The target was a DUF4262 domain-containing protein from Micrococcaceae.

Target sequence: MYGNAVQFIENPDPTKTFGYTVGLTAHGHPEFLVRGLDMVTTCELLNPLAQRVIATGEIFGHQHTAHYLGQQLLYFMRIPDADAHLLEAVVRYGTAMTALEIHIIDSWPPPPELLAEAARRDGTGCGSDTSWWGRPSAN

Starting minibinder sequence: MKNREFTEKEKELINELFDLAMENPNVNVYKGSYTGYFHIEAISGDSVKLTKSEDETFEEFFEKAKKLMEEFIKKVKQ

Here is the predicted structure of the unmutated complex.
């Protein structure tokens, strides 16, 4: 069975720290990316999600939700310009690679700013706001 | 932002590192291929880091990282 790896990118500003999967592209699925978490939490979030894709064939997409810990949910958003950010995934998969950003939210619906950003990303693929990559996942 | 393209040999080595990581769930691998960084960590807490020196090529660095990763995985499995 093919697995995944997790890359972790530290930043002096912890809100700009992020991690992402490498391996889901081989299964016809976007990679996952999460921001603002430490390395252990990043791996504990991403590895089980990656296994749901790899082992069960579950499909996640833009504006989907999934259960997380306790009452919290995951909210998935398309990443415009993923190849500018998931650099190690680009090395392996080139331009075939796409990605979903994960936000941990406390309940449905997501905060209004997050919903607005998801709407901006719907169908365009244009990543005009690079500061999005450094924002904390606090809602 | 655009980064340099890797040679075919460099891509081969980088992909072998990913293959080793994906085959060995008891270790975590974190790398910066463009900056010459490599970090492998076992569940036990043992870890090794490498940073590319100016005196070696990226190909030499990735070869060294691959050998180190193979040795580390072998040691951890014992």

All structures and effects on binding described here were computed, and none was tested by experiment.

## Step 1: Ser33Pro

Ser33Pro was predicted to reduce binding relative to the starting design, which remained the reference. Ser33, in a binder loop, had hydrogen-bonded to target Glu88 through both backbone and side chain. Proline has neither a backbone NH nor a hydroxyl, which may explain why the variant could not be placed reliably on the target.

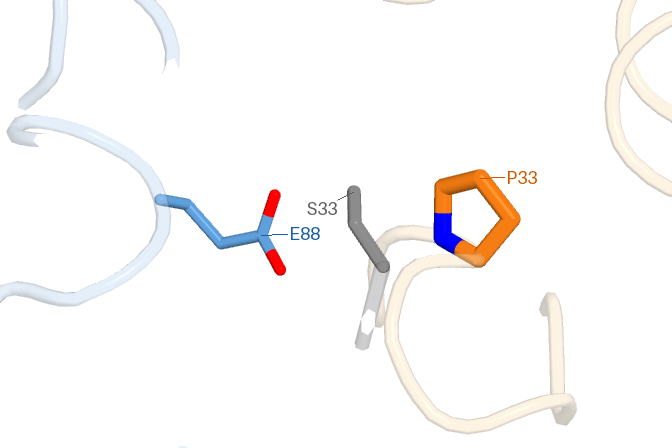
Ser33Pro overlaid on the earlier pose near target Glu88, with the old side chain gray, the new one orange and the target blue. Throughout, dashed lines are the polar contacts of just the one model drawn; the text counts only contacts that most of the models share.

## Step 2: Tyr34Phe

Bearing Tyr34Phe, the binder was predicted to bind with about the same strength, and the reference was kept. Tyr34, in the same loop, had rested against target Leu87 and Val91. Phenylalanine retained only Leu87, while binder Tyr30 gained contact with target Val6. The hydroxyl at position 34 therefore seemed dispensable.

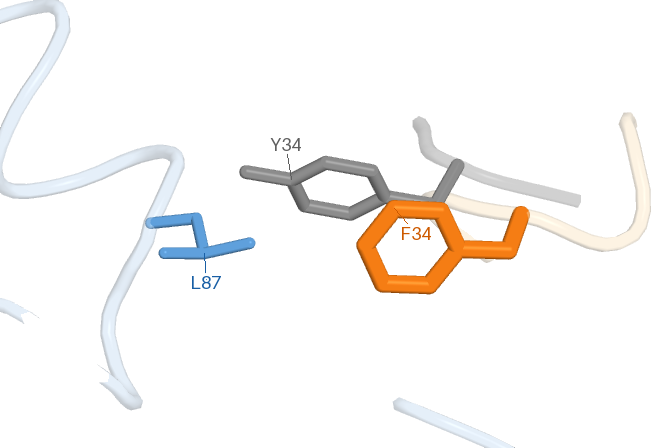
Tyr34Phe beside target Leu87, with the old binder overlaid on the new pose.

## Step 3: Asp19Pro and Tyr34Leu

The computed outcome for Asp19Pro with Tyr34Leu was a large loss of binding, and both were discarded. No dependable pose emerged. The pair removed the salt bridge from Asp19, in the binder's first helix, to target Arg92, along with the ring that had covered target Leu87 and Val91. Proline may also have distorted the helix, but neither change was tested alone.

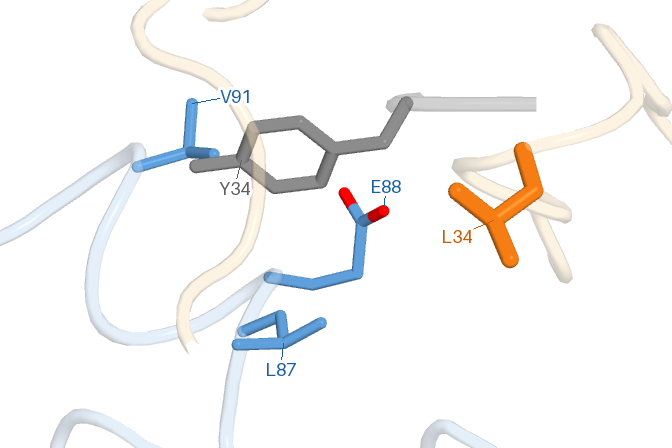
Tyr34Leu overlaid on the earlier pose near target Leu87, Glu88 and Val91.

## Step 4: Phe18Arg

Given Phe18Arg, predicted binding dropped sharply, and the reference stood. From the first helix, Phe18 had nestled among target Ala5, Gln7, Val22, Glu88 and Arg92. Arginine probably filled this site poorly and brought a positive charge close to Arg92. The resulting pose was uncertain.

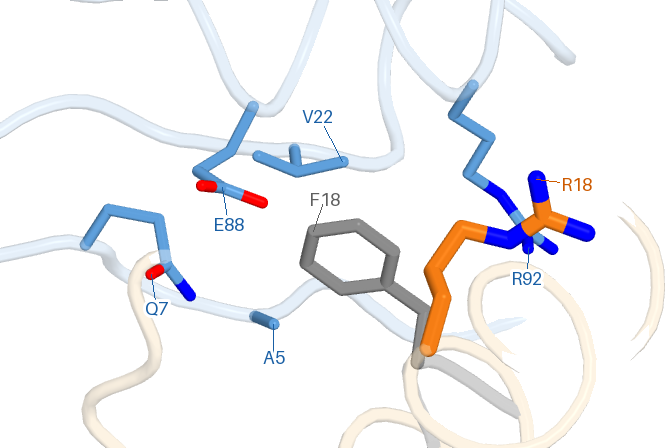
Phe18Arg overlaid on the earlier pose among target Ala5, Gln7, Val22, Glu88 and Arg92.

## Step 5: Phe6Val

Phe6Val made the binder bind worse in the model and was not retained. Phe6, in the loop before the first helix, had lain against Val91 on a target helix. The shorter valine presumably could not cover that nonpolar surface, although its pose was too uncertain to confirm this.

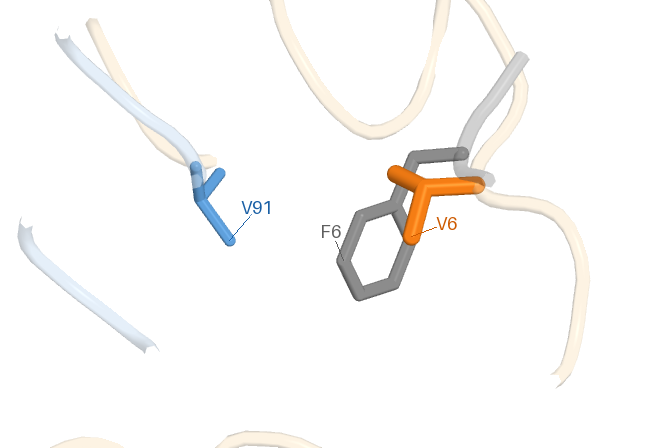
Phe6Val overlaid on the earlier pose near target Val91.

## Step 6: Gly32Ala

Gly32Ala was predicted to enhance binding, and the variant became the reference. In the binder's first strand, glycine had only grazed target Glu88, and alanine only grazed Gln7 and Glu88. However, the pose shifted, bringing binder Lys11 against target Val91 and binder Ile14 against Glu88. Binder Tyr30 left target Phe8 and Met39, and Lys31 lost its backbone hydrogen bond to target Gln7. The benefit may have come from this repositioning or from a less flexible strand.

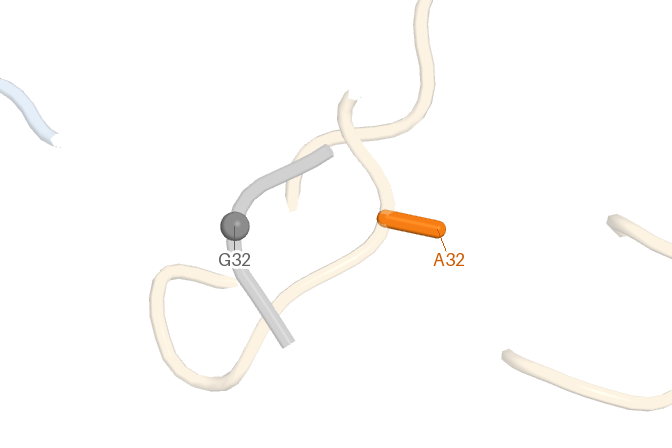
Gly32Ala with the old binder overlaid on the new pose and no target residue close enough to draw.

## Step 7: Asn15Gly

With Asn15Gly, the binder was expected to bind far less strongly, so asparagine stayed. Asn15, in the first helix, had hydrogen-bonded to target Arg92 through both backbone and side chain. Glycine removed the side-chain amide and may have loosened the helix. No reliable complex was obtained.

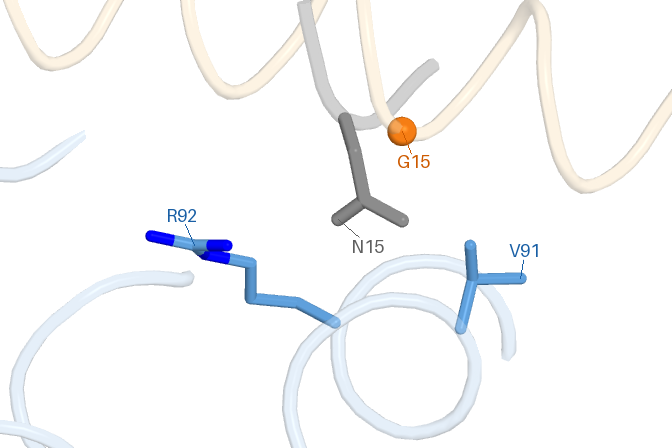
Asn15Gly near target Val91 and Arg92.

## Step 8: Tyr30Leu

The predicted outcome for Tyr30Leu, compared with the reference, was a loss, and the change was dropped. In the first strand, Tyr30 had contacted target Ala5 and paired its backbone with Val6. Leucine kept only the pairing. The pose moved, and binder Ala21 and Val27 formed backbone hydrogen bonds with target Met1, but binder Ile14, Phe18 and Met22 lost contact with target Glu88, Arg92 and Gly23, respectively. An aromatic ring may have seated the strand better.

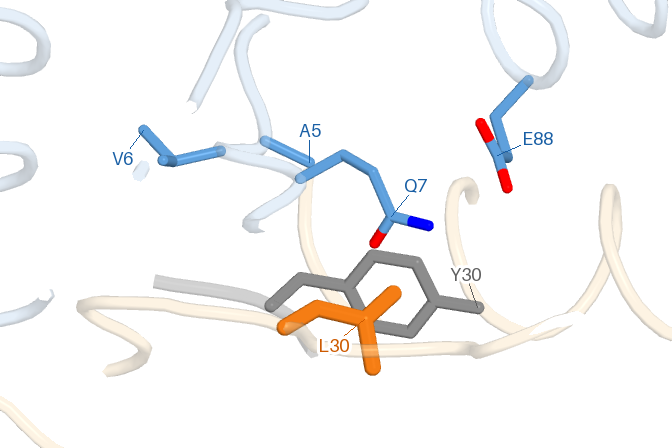
Tyr30Leu near target Ala5, Val6, Gln7 and Glu88.

## Step 9: Ala32Ile

Given Ala32Ile, modeled binding fell, and alanine was retained. Despite its size, isoleucine still only brushed target Gln7 and Glu88, while binder Ile14 lost target Glu88 and binder Met22 lost target Gly23. Position 32 seemed to suit a methyl group, with further bulk disturbing the fit elsewhere.

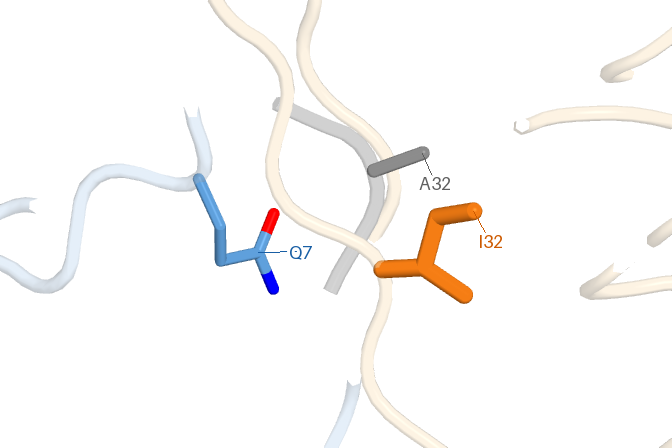
Ala32Ile beside target Gln7.

## Step 10: Asn15Trp

Asn15Trp made the binder bind much worse in the prediction, leaving the reference unchanged. Tryptophan replaced the amide that had hydrogen-bonded to target Arg92, and the variant had no well-defined pose. Since both glycine and tryptophan fared badly, the site probably required a compact polar side chain.

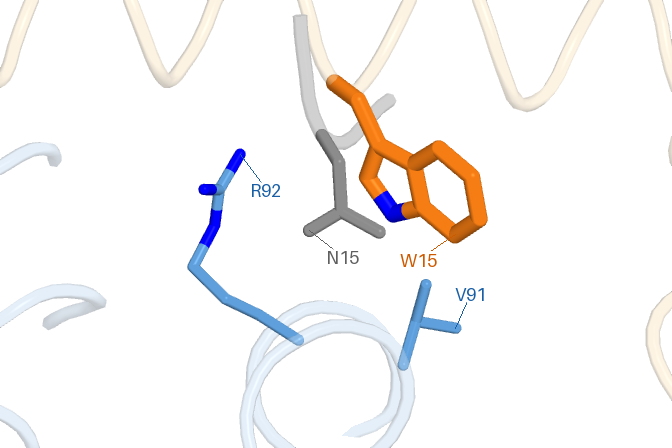
Asn15Trp near target Val91 and Arg92.

## Step 11: Lys11Phe

Lys11Phe was predicted to weaken binding and was not carried forward. Lys11, in the first helix, had leaned on target Val91, whereas phenylalanine met Glu88 instead. Binder Asn3 reached target Ile9 and binder Lys31 gained a hydrogen bond to target Gln7, but Phe6 lost target Val91 and Asn15 lost its side-chain bond to target Arg92. The ring thus appeared to disrupt two contacts at positions already found to be sensitive.

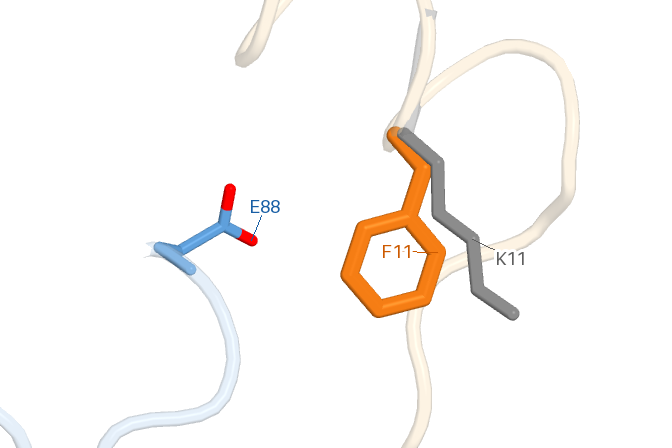
Lys11Phe beside target Glu88, with the old binder overlaid on the new pose.

## Step 12: Tyr30Phe

Carrying Tyr30Phe, the binder was predicted to bind more strongly and became the new reference. Tyrosine had touched target Ala5 and paired with the Val6 backbone, whereas phenylalanine settled against Val6, Met39 and Cys43. A ring without a hydroxyl probably suited this nonpolar patch between a target strand and helix.

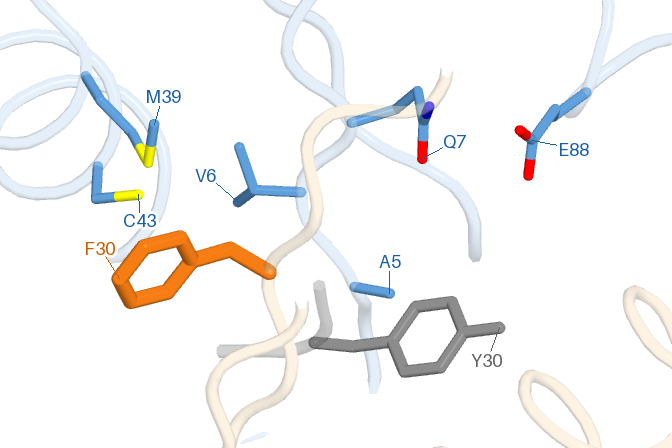
Tyr30Phe among target Ala5, Val6, Met39 and Cys43.

## Step 13: Met22Val

The modeled outcome for Met22Val was a large loss of binding, so methionine was kept. From the first helix, Met22 had extended to target Val22, Gly23 and Arg92. Valine made only glancing contact with target Gly3 and Arg92, suggesting that a short, branched side chain could not span the gap.

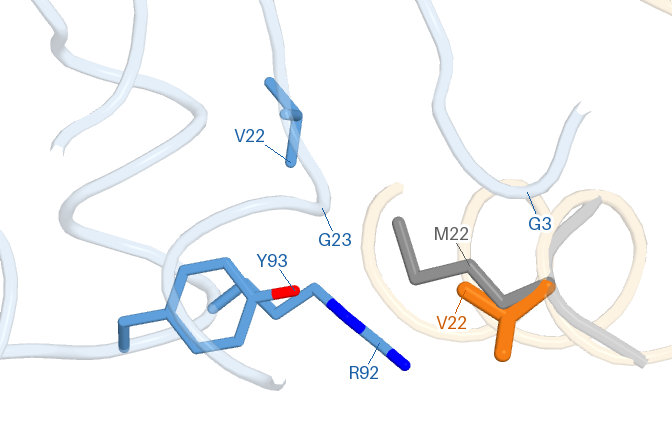
Met22Val near target Gly3, Val22, Gly23 and Arg92.

## Step 14: Phe30Val

With Phe30Val, predicted binding declined steeply, and the reference was unchanged. Valine formed a backbone hydrogen bond with target Val6 but lost the ring's packing against Val6, Met39 and Cys43. In the shifted pose, binder Met22 traded target Gly23 for Gly3 and Asn4, while binder Phe6 and Phe18 lost target Leu87 and Arg92, respectively. As with leucine, a smaller aliphatic group seemed unable to anchor the strand.

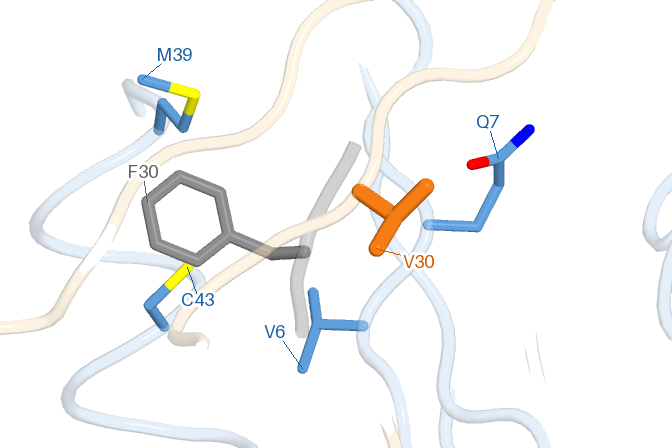
Phe30Val near target Val6, Gln7, Met39 and Cys43.

## Step 15: Lys31Gln and Ser33Arg

Together, Lys31Gln and Ser33Arg made the binder bind far better in the model, and both entered the reference. In the first strand, Gln31 kept the backbone pairing with target Val6 and Phe8. It gave up lysine's salt bridge to target Glu88, but lay against Gln7 and hydrogen-bonded to it.

In the adjoining loop, Ser33 had hydrogen-bonded to target Gln7. Arg33 instead took over the salt bridge to Glu88, hydrogen-bonded to the His85 backbone and ran along Ile9, Leu87 and Glu88. Its own backbone bonded to target Phe8 and Glu10. The backbone of binder Thr35 also reached Glu10, although binder Ile14 lost Glu88. The pair apparently extended the strand pairing while reassigning polar partners, but their separate contributions were not resolved.

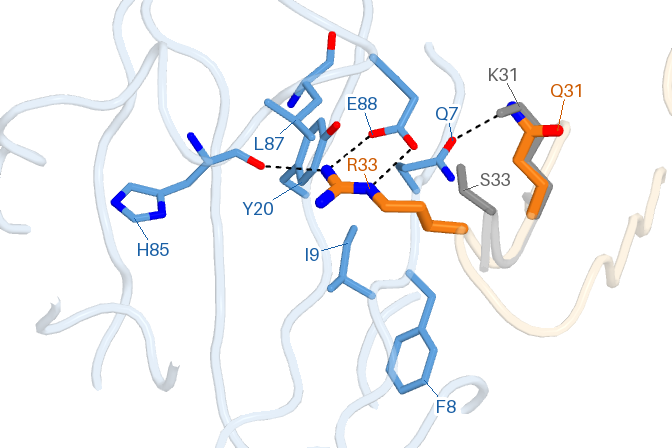
Lys31Gln and Ser33Arg among target Gln7, Phe8, Ile9, His85, Leu87 and Glu88.

## Step 16: Val27Trp

Val27Trp was predicted to reduce binding and was not adopted. Val27, in the first strand, had scarcely reached target Tyr2, and tryptophan found no persistent partner. Binder Met22 gained packing and a backbone bond with target Gly3, but binder Pro25 lost its backbone bond to target Tyr2, and binder Asn28 lost both Tyr2 and Asn4. The bulky ring may have displaced the target's N-terminal segment.

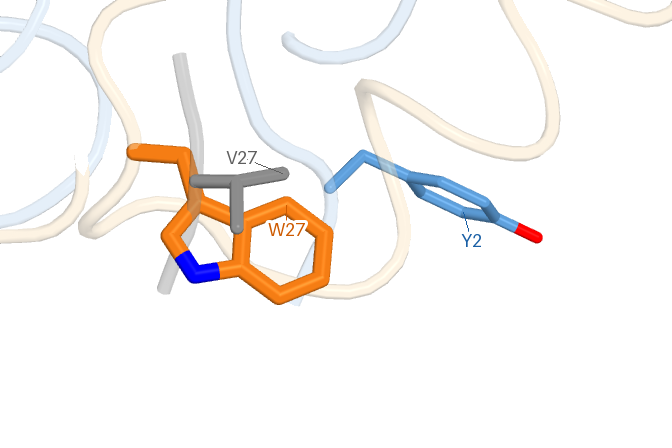
Val27Trp beside target Tyr2.

## The resulting design

The best design came from step 15 and carried Tyr30Phe, Lys31Gln, Gly32Ala and Ser33Arg. Its interface was modeled with confidence, and it was predicted to bind far better than the starting design.

Final sequence: MKNREFTEKEKELINELFDLAMENPNVNVFQARYTGYFHIEAISGDSVKLTKSEDETFEEFFEKAKKLMEEFIKKVKQ

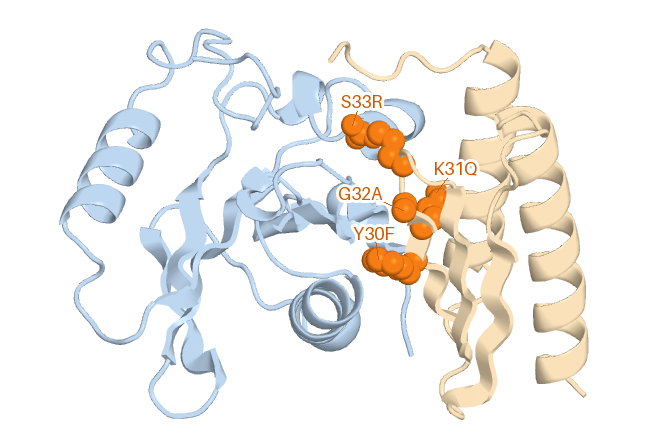
The whole final complex, with the target pale blue, the binder pale orange and side chains that differ from the start as orange spheres.

## What the predictions favored

The predictions favored a binder that gripped the target with both a helix and a strand. On the helix side, they preferred an aromatic Phe18 among target Ala5, Val22, Glu88 and Arg92, a long Met22 reaching target Val22 and Gly23, and a compact, polar Asn15 bonded to target Arg92. Asp19 supplied a salt bridge to the same arginine, though it was never changed alone. Binder Phe6 and Lys11 covered target Val91.

On the strand side, they favored backbone pairing with target Val6 and Phe8, with Phe30 filling the nonpolar patch at target Val6, Phe8, Met39 and Cys43. Alanine was preferred at binder position 32, and Gln31 with Arg33 engaged target Gln7 and Glu88. Position 34 accepted either aromatic ring tested.

The predictions disfavored shorter side chains at binder positions 6, 22 and 30, arginine at 18, glycine at 15 and proline at 33. They also argued against added bulk at 11, 15, 27 and 32, which tended to cost existing contacts.